# Shaping a minibinder for a mycobacterial monooxygenase

The target is antibiotic biosynthesis monooxygenase from Mycobacterium.

Target sequence: MTVTVTLELRFKPEEVAAGRELMGRTLEVTRAFEGNVRTYTLVDADDEAHWLIYEIWESVEADDAYRAFRAGEGKVTQLPPLLAAPPVKTRYVDSDI

Starting binder sequence: MSSSLSEEEREEMLREMFRRSAQRVIEILKRQGNIRMAEALERLLREGGLYPEKPTNASSLFS

This is the structural model for those sequences.
């Protein structure tokens, strides 16, 4: 069963360009990870510093493997300094409605 | 294989998924200049592709 993960990011206004470059490299890895179906980068039309990363994974196991990578060897230590607030991560499962 | 996979079969499936991911990711990391992370991942593959422990809530950006 597929799962969807959203990651809401709020960059400091002066760090948006750096955030774009970092996230470009970061998400290239995300998209190459086994079980990533698709990853979208959505930017608030009224605030270029407000992003939503929208990820679709084939299974909970695929997402869990990816999160374990990011908690350990793949930790993106350069990201927190660019943010105005902590990221907000949420995981959703499909509904039959 | 079905939803009744044994724990050993599930663990082997996850290791194989990780192994395939790791090879692609290593190439990307090298191209991006992240040699330290690429070498760490190569070592994990050589040593059997063990998965890291569960992510800690306090220190993970993506968990």
């Amino acid at each position: 069963m597929t799962v969807t993960v959203t990651l809401e990011l709020r960059f400091k206004p002066e760090e948006v360009a750096a955030g774009r470059e970092l996230m470009g490299r970061t998400l290239e890895v995300t998209r190459a990870f086994e079980g990533n179906v698709r990853t979208y980068t959505l930017v608030d039309a009224d605030d270029e510093a407000h992003w939503l990363i929208y990820e679709i994974w084939e299974s909970v196991e695929a997402d869990d493997a990816y999160r374990a990578f990011r908690a350990g060897e793949g930790k993106v230590t350069q990201l927190p300094p660019l943010l105005a607030a902590p990221p907000v991560k949420t995981r959703y499962v499909d509904s039959d409605i | 294989m079905s939803s009744s996979l044994s724990e050993e079969e599930r663990e082997e499936m996850l290791r194989e998924m990780f192994r395939r991911s790791a090879q692609r990711v290593i190439e990307i990391l090298k191209r991006q200049g992240n040699i330290r992370m690429a070498e760490a991942l190569e070592r994990l593959l050589r040593e059997g592709g063990l998965y890291p422990e569960k992510p800690t809530n306090a220190s993970s950006l993506f968990s």

Nothing here is measured in a lab: the structures and all effects on binding are a model's predictions.

## The binder's first helix and tail

Q: In step 1, what do the binder replacements R20N, V25D, L44R and F62Q do?

A: The variant ranks worse than the start, and the model cannot place it reliably. Originally, V25 on the binder's first helix rests against target V29, F33 and F69, while R20 forms a salt bridge with target E34. Aspartate brings a charge to that hydrophobic patch, and neutral asparagine cannot keep the bridge. Either may hurt, as may the changes in the second helix and tail.

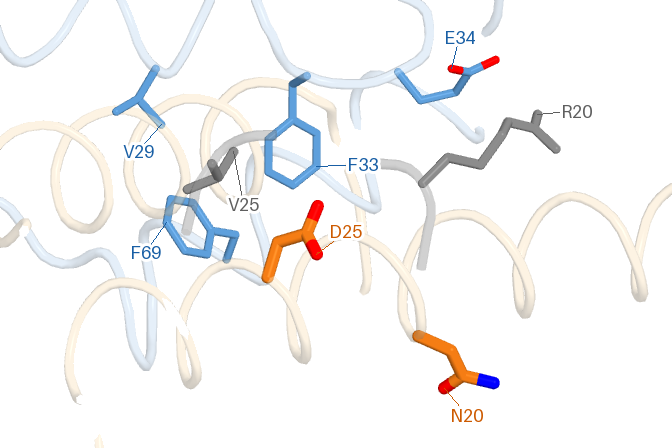
V25D and R20N overlaid on the earlier pose, with old side chains in gray, new ones in orange, and target V29, F33, E34 and F69 in blue. Each close-up shows one of several predicted models, with close polar atoms joined by dashes; the description keeps to bonds found in a majority of the models.

Q: How does the starting design respond to R10Q, F18M, R24E and F62R?

A: With a predicted loss and an uncertain placement. Binder R10 and R24 normally pair with target E61 and E34, respectively. Reversing the charge at position 24 plausibly turns attraction into repulsion, though this step does not isolate it.

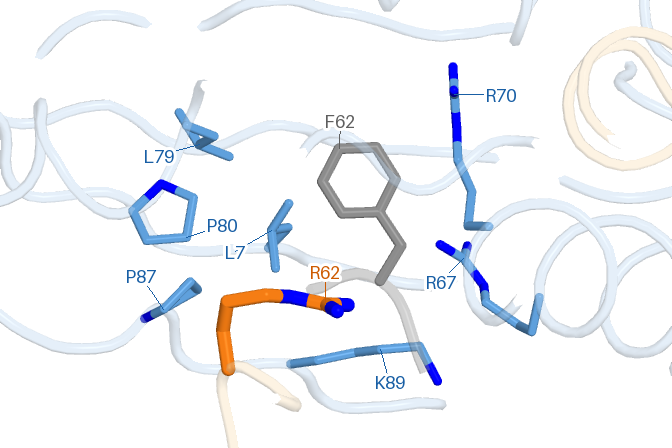
F62R overlaid on the earlier pose, near target L7, R67, R70 and L79.

Q: What about the tyrosines of S21Y, I28Y and Q32Y?

A: They are inferior by the score. Along the first helix, S21 hydrogen-bonds to the backbone of target E34, I28 lies against target E28 and V29, and Q32 hydrogen-bonds to target E28 and the backbone of R25. No dependable complex emerges, perhaps because large rings crowd a closely seated helix.

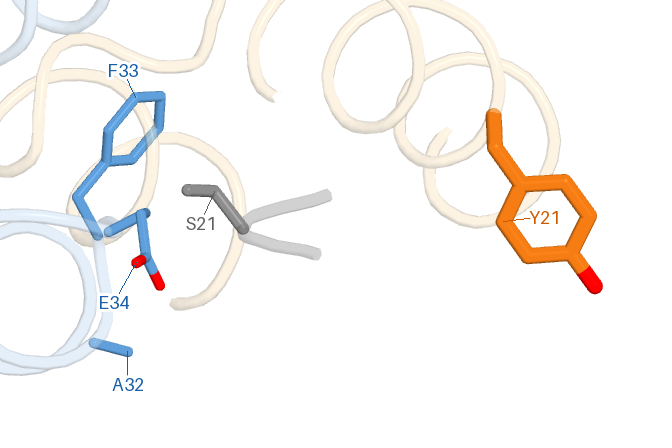
S21Y superimposed on the earlier pose, beside target A32, F33 and E34.

Q: How do R20K, V25W, Q32Y and S63Y fare?

A: They rank worse, leaving the binder's position unresolved. Lysine preserves the charge at position 20, and the terminal S63 has no stable contact to lose. Suspicion falls more on tryptophan overfilling the space of V25, or tyrosine disrupting the hydrogen bonds of Q32.

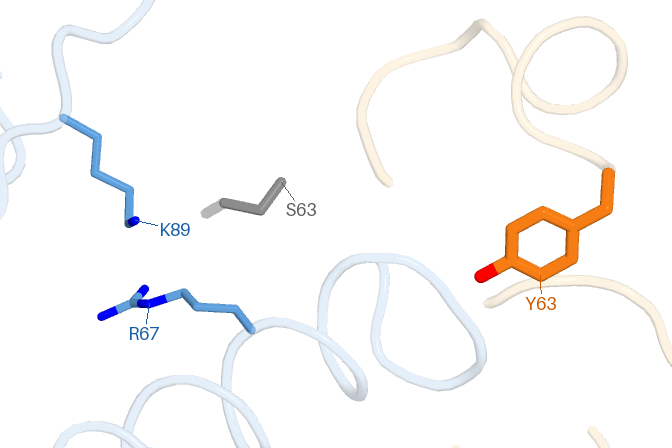
S63Y overlaid on the earlier pose, with target R67 and K89.

Q: What comes of R20V, I28W and L61F?

A: A predicted loss, with no trustworthy placement. Valine cannot form a salt bridge with target E34, and tryptophan may be too bulky beside target E28 and V29. In the tail, the original L61 only grazes target L7 and P87.

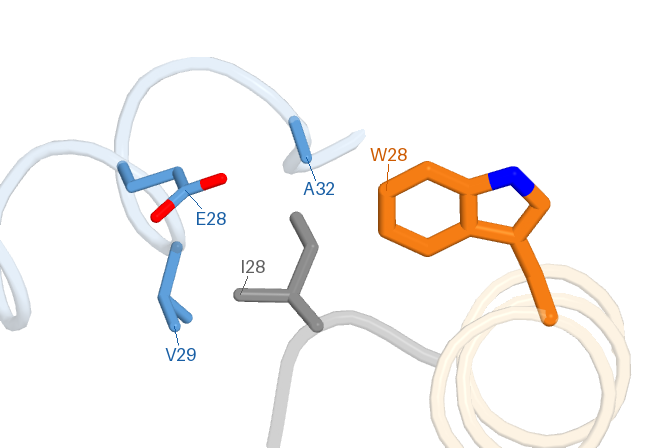
I28W superimposed on the earlier pose, near target E28, V29 and A32.

Q: Where do R10N, L14F, S21K and Q32I leave the design?

A: It is inferior by the score, and its new contacts cannot be read with confidence. These first-helix replacements remove the charge that pairs with target E61 and the amide that bonds to target R25 and E28. Lysine may also be too long for the serine's place against target F33.

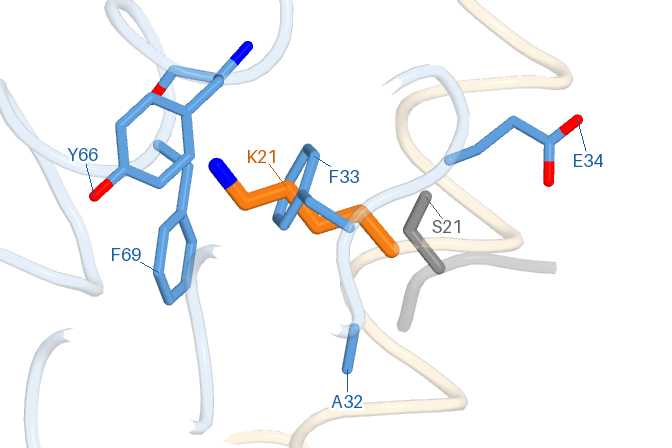
S21K overlaid on the earlier pose, among target F33, E34, Y66 and F69.

Q: What is the effect of R20F, Q32Y, Y51D and F62M?

A: The variant ranks worse and finds no clear seat on the target. Binder Y51 has no lasting contact beforehand, while F62 leans on target L7 and L79. Disturbing the polar links of binder R20 and Q32 is one possible cause.

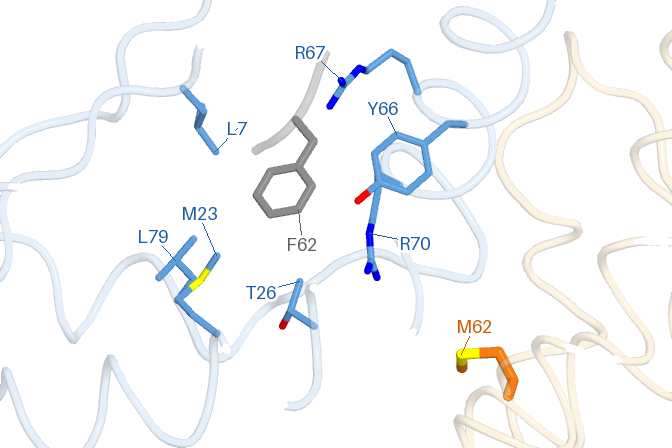
F62M overlaid on the earlier pose, with target L7, M23, Y66 and L79.

Q: What happens with L14M, M17Y and L61S?

A: The ranking is about level, so the start remains the best design so far. The binder does sit differently, however. Position 14 moves from target E61 to V37. Position 17 leaves target E34 and A62 to lie against T2 and I56 and hydrogen-bond with T4, while binder S61 makes no steady contact. Similar rankings can hide different interfaces.

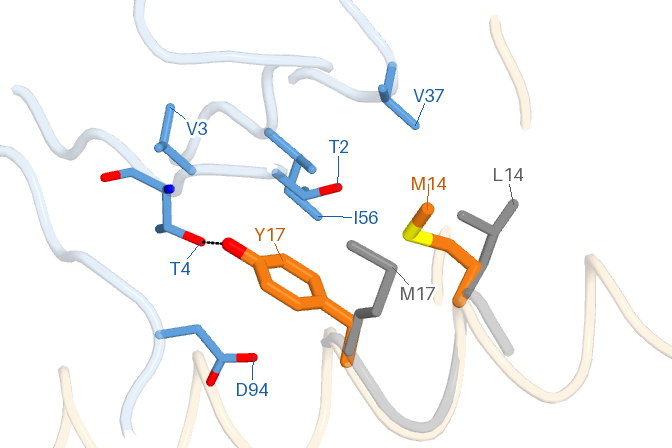
M17Y and L14M near target T2, T4, V37 and I56, with the old binder overlaid on the new pose.

## The second helix and the loop beyond it

Q: What do A40G and P52A change?

A: They bring a predicted gain, and both are carried forward. The contacts do not explain it. Position 40, in the second helix, only brushes target E73 before and after, and loop position 52 loses its contact with target A68. Elsewhere, binder R24 gains packing against target E34, while I28 parts from target V29.

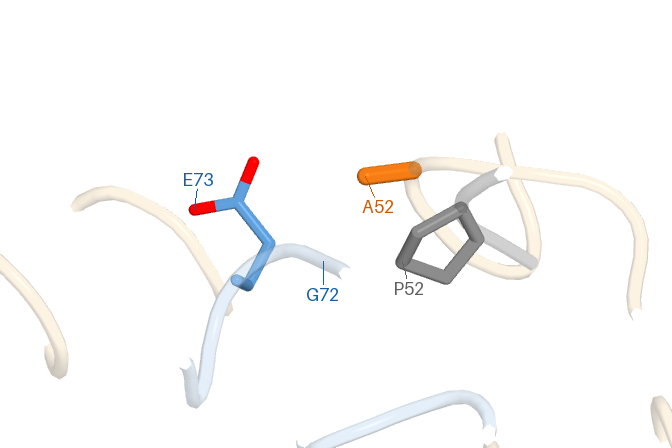
P52A near target G72 and E73, with the old binder overlaid on the new pose.

Q: On that background, how do I28V, G40A and A58L perform?

A: They rank far worse, with no reliable arrangement of the complex. Valine shortens the side chain resting on target E28, and leucine enlarges a loop residue that has no regular partner. G40A merely restores an alanine that the starting pose accommodates, so it seems unlikely to be the whole explanation.

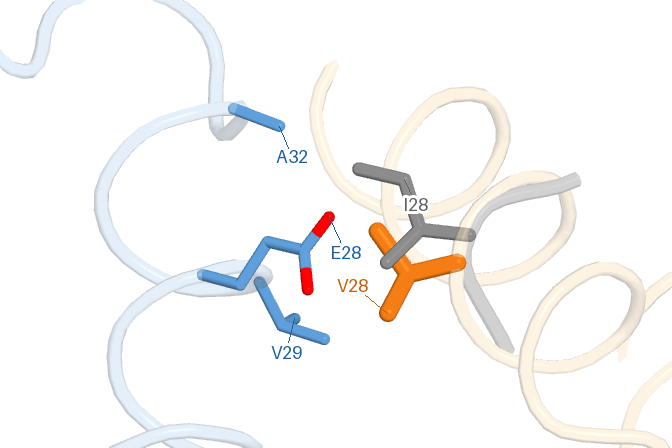
I28V superimposed on the earlier pose, beside target E28, V29 and A32.

Q: What follows from M17Y, E53L and F62Y?

A: The variant is superior by the score and becomes the best design so far. On the first helix, Y17 keeps methionine's contacts with target E34, E61 and A62, adds E58 and A65, and hydrogen-bonds to E58 and S59. A broad ring tipped with a hydroxyl appears to suit this largely polar surface. In the loop, L53 picks up target A68, whereas Y62 gives up phenylalanine's contacts with target L7, V76, L79, P80 and P87. Y17 is a tempting explanation, but the same replacement brings no gain in different company in step 8.

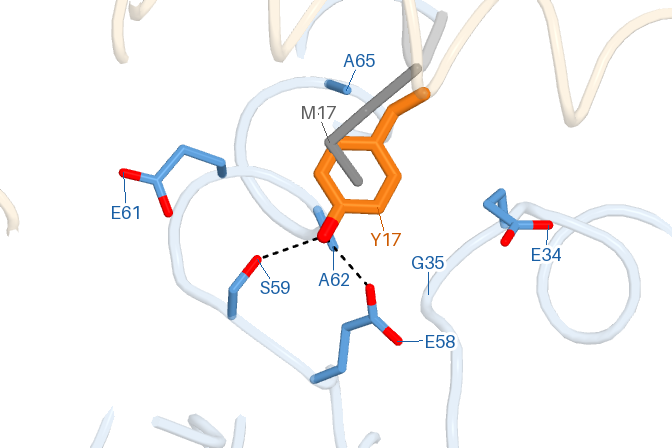
M17Y among target E34, E58, S59, E61, A62 and A65.

## The polar contacts along the first helix

Q: How does this design take R31V and Q32M?

A: It suffers a large predicted loss, and its placement becomes doubtful. Binder R31 forms a salt bridge with target E28, and Q32 hydrogen-bonds to that glutamate and the backbone of target R25. Valine and methionine cannot reproduce those links, suggesting that this polar cluster helps anchor the end of the helix.

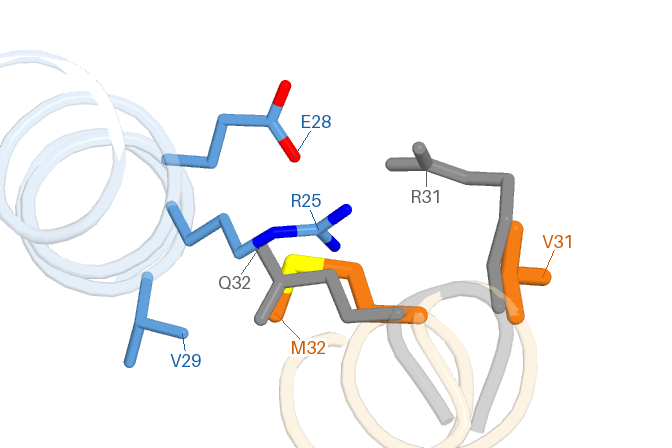
Q32M and R31V beside target R25, E28 and V29.

Q: And R10H with S21K?

A: The pair ranks far worse, with no convincing pose. In the best design so far, R10 bridges to target E61 and D64, which a shorter, mostly neutral histidine would struggle to do. Lysine again displaces the small serine bonded to the backbone of target E34. Either could be responsible.

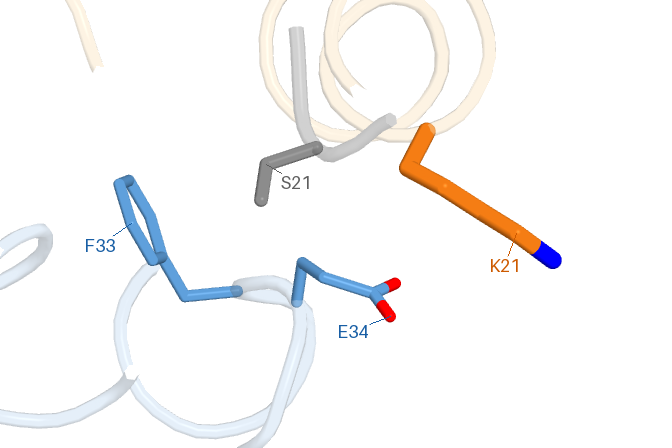
S21K next to target F33 and E34.

Q: What do M13L and R24I produce?

A: A design far inferior by the score, which the model cannot confidently position. M13L is a fairly conservative replacement beside target E61. R24I looks more disruptive, since isoleucine can supply neither the salt bridge to target E34 nor the hydrogen bond to the backbone of target A32.

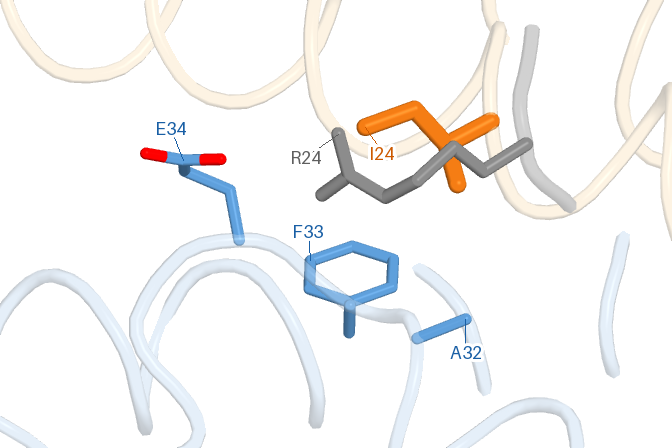
R24I overlaid on the earlier pose, near target A32, F33 and E34.

Q: How do Q32M, G40D and L41Q compare with the best design so far?

A: They give a large predicted loss and an unsettled complex. Methionine again removes the amide of binder Q32. In the second helix, aspartate puts a negative charge near target E73, and glutamine makes the side chain against target F69 polar. Each is a plausible liability.

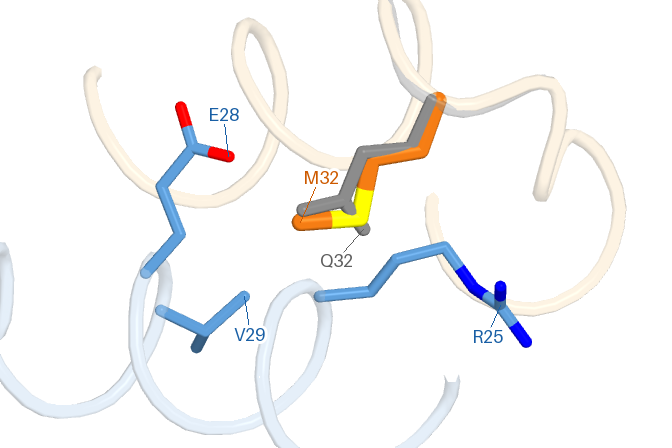
Q32M with target R25, E28 and V29.

## The hydrophobic patch and the chain ends

Q: What is the result of F18L, V25L, L61S and S63I?

A: The variant ranks better, and all four replacements are kept. In the preceding design V25 touches only target V29, whereas L25 reaches V29, A32, F33 and F69. Leucine seems to fill this patch without aspartate's charge or tryptophan's bulk. Binder L18 retains phenylalanine's contacts with target F33 and F69. In the tail, position 61 stays disengaged, while I63 gains a hydrophobic foothold on target V76 and L79. Both L25 and I63 may therefore contribute.

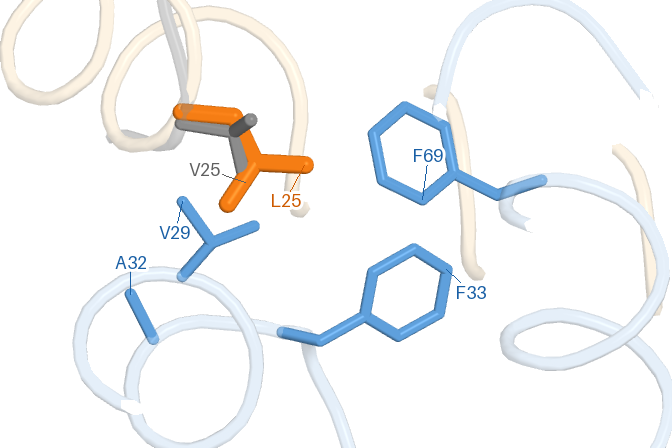
V25L against target V29, A32, F33 and F69.

Q: Where do R24F, Y51R and S61Q land?

A: They are far inferior by the score, with no credible placement. Binder Y51 and S61 have no persistent target contacts, so the likeliest cause is losing the polar links from R24 to target A32 and E34. That agrees with the steps containing R24E and R24I, although none tests the position alone.

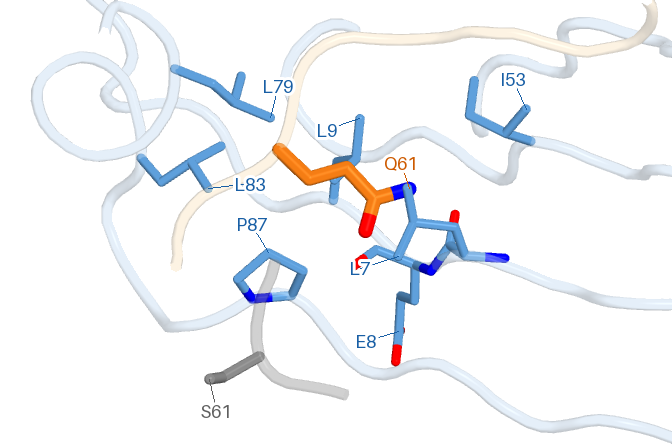
S61Q overlaid on the earlier pose, near target L7, L9, L79 and P87.

Q: What do S2N, L44M and T56L do?

A: The ranking is essentially unchanged, and they are not kept. None of the original residues holds a steady contact. Afterwards, N2 remains free, M44 on the second helix meets target E73, and L56 in the loop skims target A71. Such peripheral contacts apparently add little.

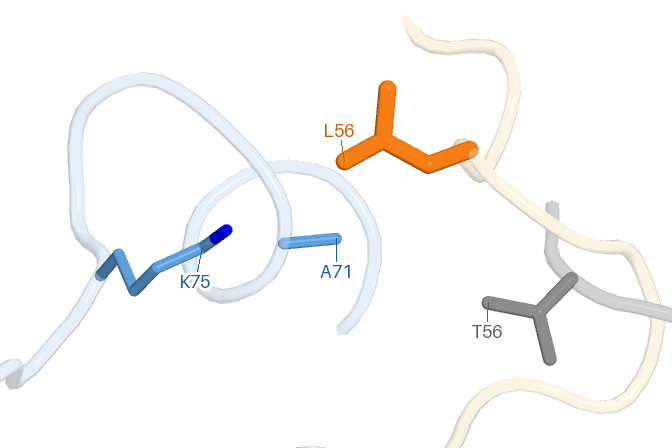
T56L near target A71 and K75, with the old binder overlaid on the new pose.

## The interface as a whole

The best design overall comes from step 16. It carries M17Y, F18L, V25L, A40G, P52A, E53L, L61S, F62Y and S63I, ranks far better than the start, and has a confidently predicted interface.

Final binder sequence: MSSSLSEEEREEMLREYLRRSAQRLIEILKRQGNIRMAEGLERLLREGGLYALKPTNASSSYI

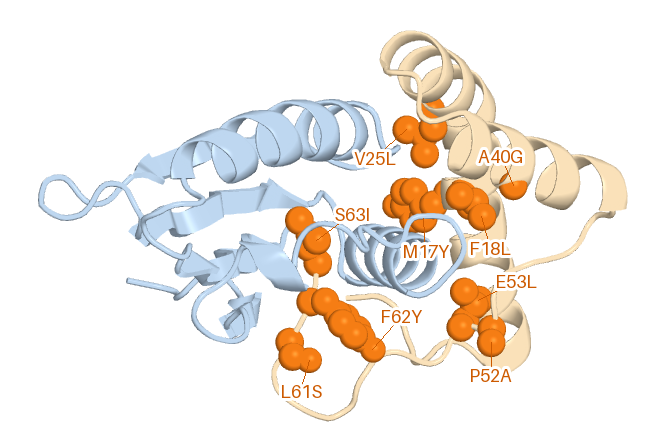
The final complex, with the target in pale blue, the binder in pale orange, and side chains that differ from the start as orange spheres.

Every step combines replacements, so preferences at single positions are inferences. The predictions favor a first helix that presents medium-sized hydrophobic side chains to target V29, F33 and F69. Leucines at binder positions 18, 25 and 29 do this, supported by L41 from the second helix.

Around that patch, they favor matched polar groups: arginines at binder positions 10, 24 and 31 for target D64, E34 and E28, respectively, with R20 also resting against E34. A small serine at 21 reaches the target backbone, glutamine at 32 bonds to target R25 and E28, and tyrosine at 17 bonds to target E58 and S59. The tail appears more adaptable, with isoleucine at 63 covering target V76 and L79.

The replacements to avoid, by these predictions, put a charge or a very large ring at binder position 25, add bulk at 21 or 28, or strip the charge or hydrogen-bonding groups from R10, R24, R31 and Q32.